The target is citrate lyase holo-[acyl-carrier protein] synthase from Propionibacterium acidifaciens, possibly just one domain of it: MGRQPGAGVLVVGRRVPHGALPSPIIDSFCLRVVRAMRCRLDGEYGAVHRVCGTYILQFSPGPLETKRMAVRLEQDLWYGFLVDVDVYDGVIPVTRHSLGLPPRSCYVCGSPSKECVVKSRHSRPRTIVKIWISLIGRAILHRARPNGKMRGENSSES

The starting design is a 65-residue minibinder: MSEYVEVRMRTKDGETPTFRERAPLPVFPTYAYALFRKLGVVGVEFREASAEVRRVFEEALRELQ

The site lies mostly on the target's strands. It offers nonpolar V9, V11, V51 and I56, the rings of H49 and Y88, and the acidic pair D84 and D86, with C52, G90 and V91 in adjoining loops. The binder meets it with helix 1 and strand 2.

All structures and changes in binding described here are predicted, not measured. Each variant is built on and compared with the parent sequence, meaning the best design so far.

## Variant 1: M9S, R37K, K38I

With M9S, R37K and K38I, predicted affinity decreases. In the parent, binder M9 grazes target V51, R37 hydrogen-bonds to target Y88, and K38 forms salt bridges with target D84 and D86. Isoleucine cannot pair with those acids, a plausible cost, but the variant has no reliable pose in which to check.

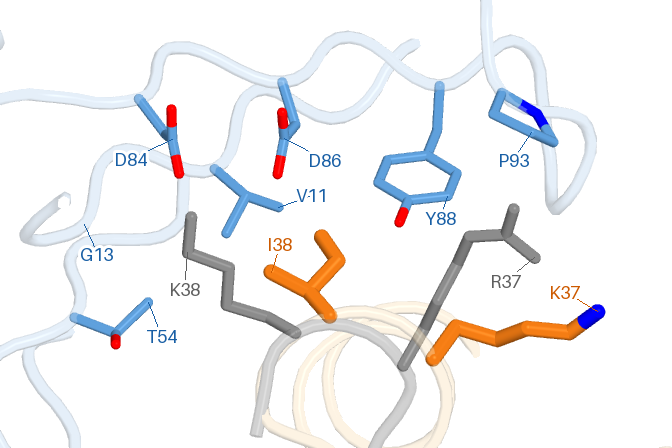
K38I and R37K overlaid on the parent's pose near target V11, D84, D86 and Y88, with old side chains gray, new ones orange and target residues blue. Here and below, any dashes link polar atoms that lie close in one sampled model; the text counts only contacts that most of the models share.

## Variant 2: T30M

T30M leaves the ranking essentially unchanged, so the parent stays. Binder T30, on helix 1, rests against target V9 and G90. Methionine is longer and less polar, but its placement here is uncertain.

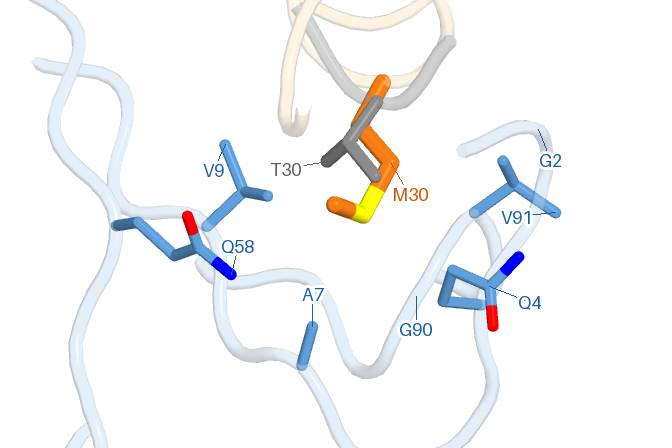
T30M beside target A7, V9 and G90.

## Variant 3: K38E

The predicted effect of K38E is negative. The binder's lysine lies against target V11 and pairs its positive charge with D84 and D86. No dependable pose emerges for glutamate, which those acids would probably repel.

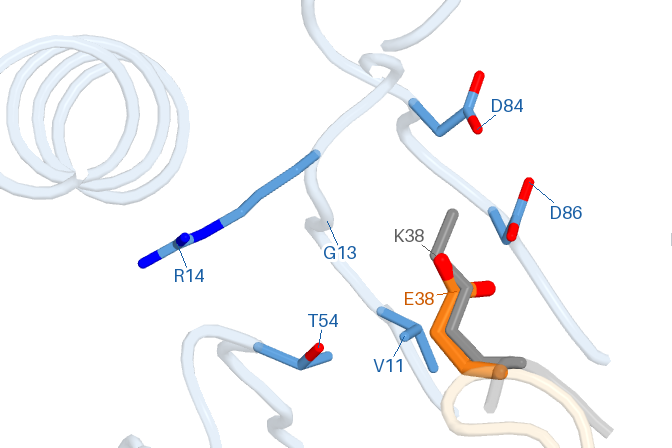
K38E with target V11, D84 and D86.

## Variant 4: Y31D, Y33N, L39M

The variant carrying Y31D, Y33N and L39M ranks lower. In the parent's helix, Y31 contacts target H49 and I56, Y33 contacts target Y88 and V91, and L39 meets target C52. Trading two rings for small polar groups likely sacrifices packing, though the new contacts are unresolved.

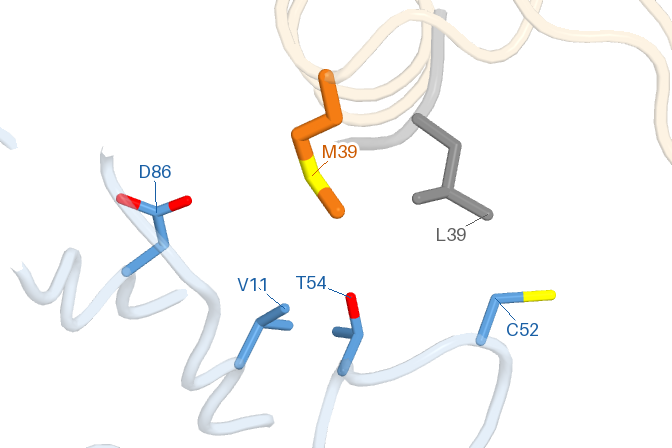
L39M superimposed on the parent's pose near target C52 and T54.

## Variant 5: R37H, K38L

R37H with K38L is expected to give a weaker binder. At stake are the arginine's hydrogen bond to target Y88 and the lysine's salt bridges. The variant cannot be placed reliably, but the result fits the idea that a hydrocarbon chain is not enough at binder position 38.

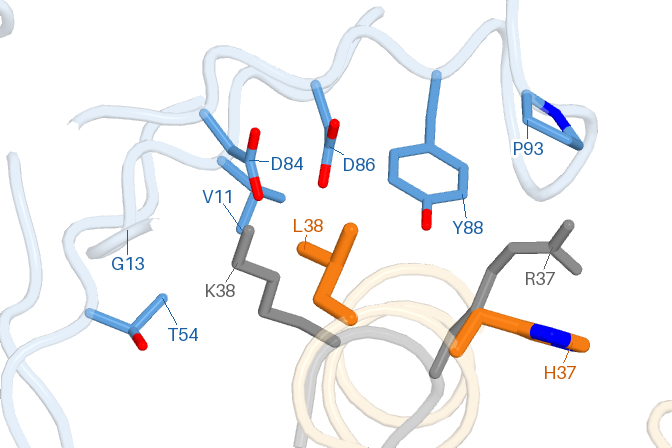
R37H and K38L laid onto the parent's pose by target D84, D86 and Y88.

## Variant 6: P17G, A23S, R37D

With P17G, A23S and R37D, predicted affinity increases greatly, and this becomes the parent sequence. The new residues make only glancing contacts: G17 with target V51 as well as the C52 that proline brushed, S23 newly with target Q58, and D37 with target Y88, without arginine's hydrogen bond.

More happens elsewhere on strand 2. Binder E15 gains packing and a hydrogen bond with target H18, F19 gains target H49, and T16 leaves target C52. Replacing a rigid proline may let the strand settle differently, but no single swap can be credited.

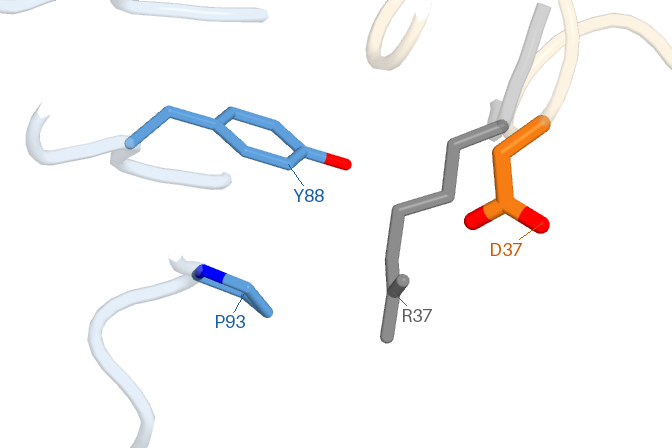
R37D next to target Y88 and P93.

## Variant 7: S23T, V27A

The modelled interface deteriorates with S23T and V27A. Binder T23 skims target Q58 much as serine does, while A27 keeps little of valine's packing against that residue. Binder E15 also loses its contacts with target H18, suggesting that these small swaps are felt farther along the interface.

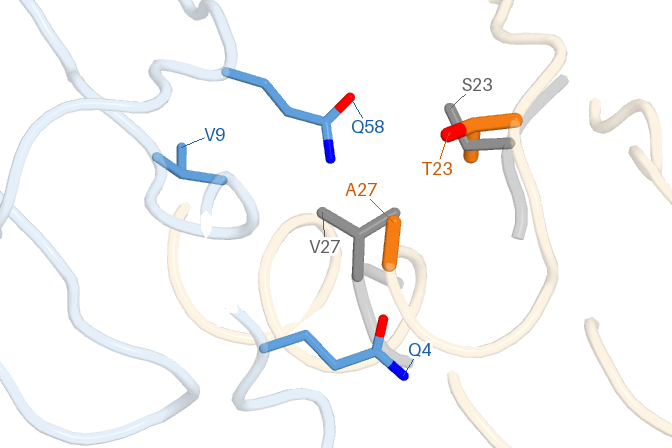
S23T and V27A near target Q4, V9 and Q58.

## Variant 8: K38E

On the current parent, K38E ranks far lower. Binder K38 here lies against target V11 and G13 and bridges to D84 and D86, whereas the variant has no trustworthy pose. This swap has now been isolated in two backgrounds, supporting the inference that the acidic patch disfavors another negative charge.

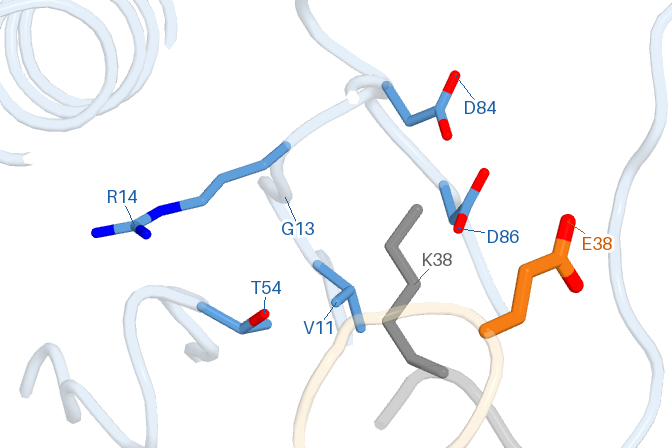
K38E overlaid on the parent's pose among target V11, G13, D84 and D86.

## Variant 9: D13A, K38E, V44I

Together, D13A, K38E and V44I have a strongly negative predicted effect. In the parent, loop residue D13 leans on target H18, and V44 makes no lasting target contact. The new arrangement is uncertain, but the charge reversal at 38 could explain the drop alone, so little is learned about its companions.

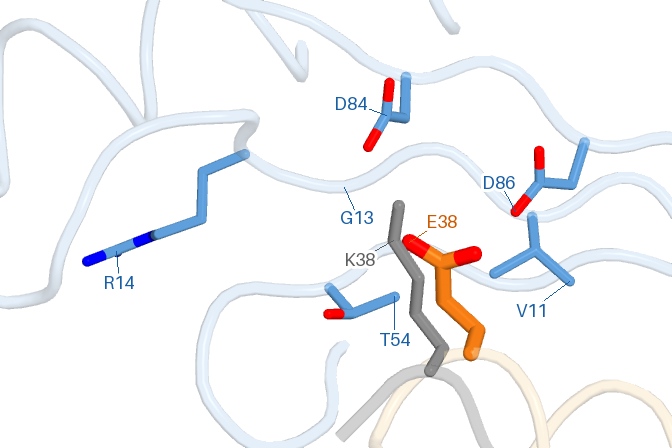
K38E beside target R14, D84 and D86.

## Variant 10: T11F, L39M

Predicted affinity decreases sharply with T11F and L39M. Binder T11 and L39 both meet target C52, and L39 also touches V51 and T54. A bulky ring might crowd this corner, or methionine might fit less snugly than leucine. Without a credible pose, both remain possible.

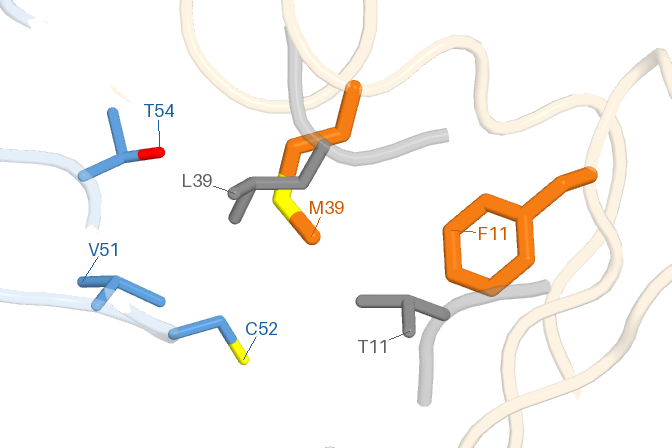
T11F and L39M around target V51, C52 and T54.

## Variant 11: P24E, P29A, L35V

A design with P24E, P29A and L35V is expected to be a much weaker binder. Of the original residues, only L35 makes substantial contact, with target V51 and I56. Valine may fall short of them, and losing two prolines may alter the binder's backbone, but the variant's contacts cannot be assigned.

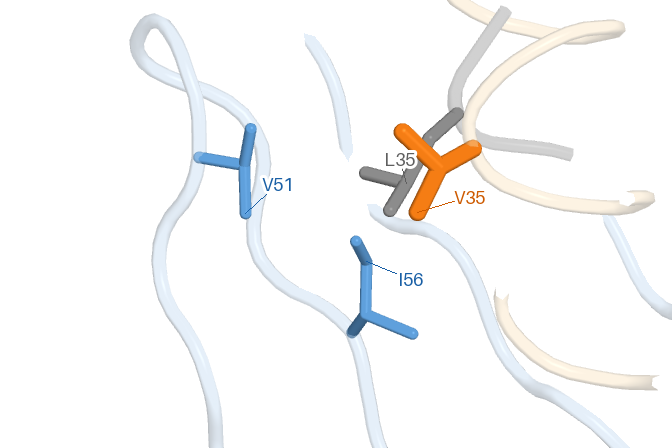
L35V with target V51 and I56.

## Variant 12: P24R, D37A, L39T

With P24R, D37A and L39T, the modelled interface deteriorates markedly. Binder position 24 still lacks a steady contact, and 37 still only brushes target Y88. The visible change is at 39, where leucine's packing against target V51, C52 and T54 dwindles to a light touch. Threonine is probably too short to fill that space.

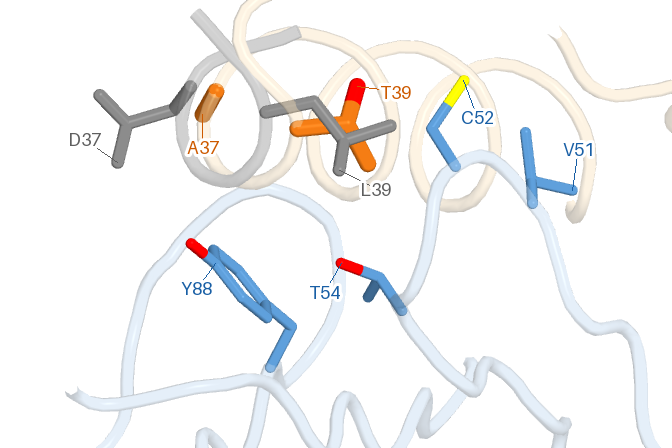
L39T and D37A near target V51, C52, T54 and Y88.

## Variant 13: D13H, T30M

The pair D13H and T30M ranks higher and is carried into the parent sequence. Binder H13 keeps the contact with target H18. M30 gives up threonine's hydrogen bond to the backbone of target G90, but extends the packing from V9 and G90 to A7 and G8. Meanwhile binder E15 trades its hydrogen bond to target H18 for a salt bridge with R14, and binder Y33 loses its packing against target Y88.

Methionine's reach may help, yet T30M alone is neutral in the starting design, so the gain may depend on H13 or the changed background.

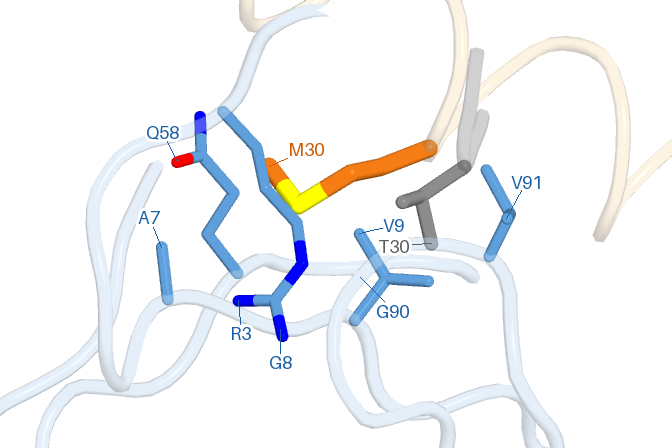
T30M alongside target A7, G8, V9 and G90.

## Variant 14: H13N, K38E, L39Y

Combining H13N, K38E and L39Y makes predicted affinity decrease steeply. In the parent, H13 touches target H18, K38 pairs with target D86, and L39 sits against target V51, C52 and T54. No convincing pose results. Charge repulsion is again a likely cause, perhaps compounded by tyrosine's bulk.

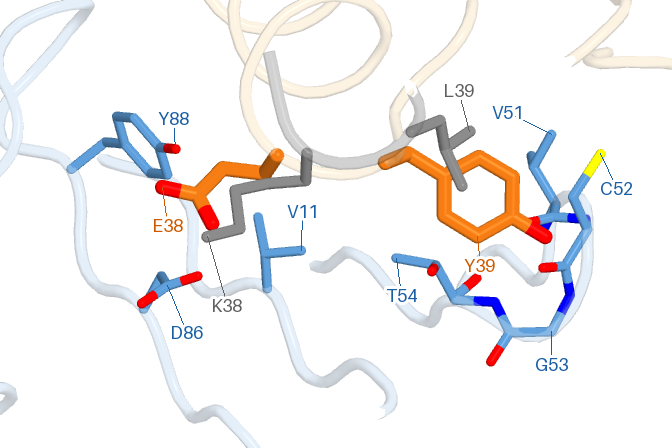
K38E and L39Y placed on the parent's pose near target V11, V51, C52, T54 and D86.

## Variant 15: P26S, Y31I, D37M

The variant with P26S, Y31I and D37M ranks much lower. Binder Y31 spans target V9, H49, I56 and Q58 and hydrogen-bonds to Q58, while isoleucine retains only I56. Binder M30 also loses target G8. Since positions 26 and 37 have little or no target contact before or after, the missing tyrosine is the likeliest explanation.

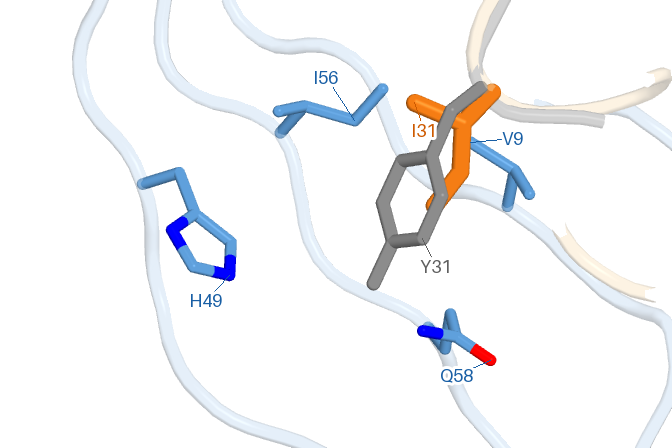
Y31I among target V9, H49, I56 and Q58.

## Variant 16: F19K, L39K

For F19K with L39K, the predicted effect is strongly negative. Binder F19 covers target H49 and V51, and L39 covers the neighboring patch around target C52. Lysines would bring charge to a largely uncharged surface, probably at a cost in lost hydration, although their positions are undetermined.

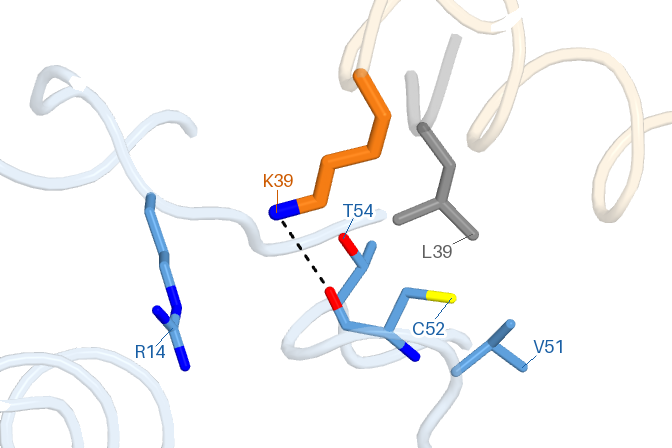
L39K by target R14, V51, C52 and T54.

## Variant 17: D37R

With D37R, the modelled interface improves, and the swap is kept. Aspartate only grazes target Y88, whereas the restored arginine hydrogen-bonds to it. This suggests that variant 6 gains in spite of R37D, and shows how an unfavorable swap can travel within a favorable group.

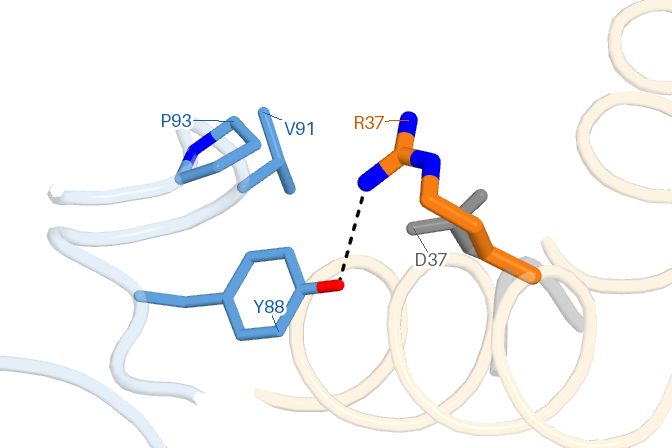
D37R beside target Y88, V91 and P93.

## The final design and what the target favors

The best design overall is variant 17, which carries D13H, P17G, A23S and T30M and ranks far higher than the start: MSEYVEVRMRTKHGETGTFRERSPLPVFPMYAYALFRKLGVVGVEFREASAEVRRVFEEALRELQ

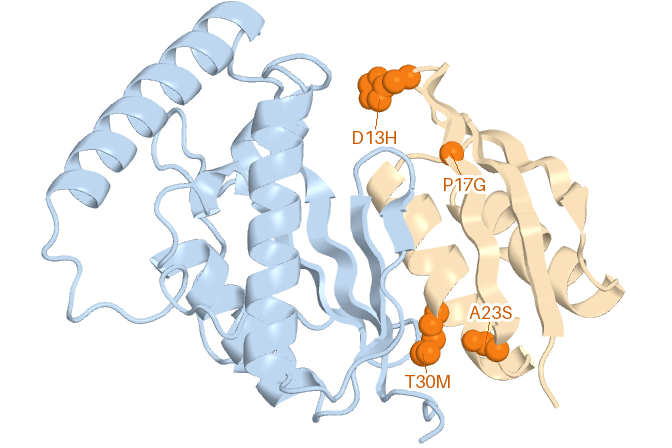
The whole final complex, with the target pale blue, the binder pale orange and side chains that differ from the start as orange spheres.

In this confidently modelled interface, helix 1 supplies most of the anchors. The predictions favor lysine at binder position 38, facing target D84 and D86, and arginine over aspartate at 37, reaching target Y88. Single swaps support both preferences. Evidence from grouped swaps is less direct, but points to tyrosine at 31 for broad packing and a hydrogen bond, leucine at 35 against target I56, and leucine at 39 against target V51, C52 and T54.

Along binder strand 2, the favored design keeps aromatic F19 over target H49 and V51, while E21 and the backbone of R20 hydrogen-bond to target H49. Binder G17 with S23, and H13 with M30, are favored as combinations whose individual shares are unknown.

The clearest thing to avoid is an acid at binder position 38. The predictions also disfavor variants that remove its positive charge, shrink the side chains at 27, 31, 35 or 39, or put lysines at 19 and 39.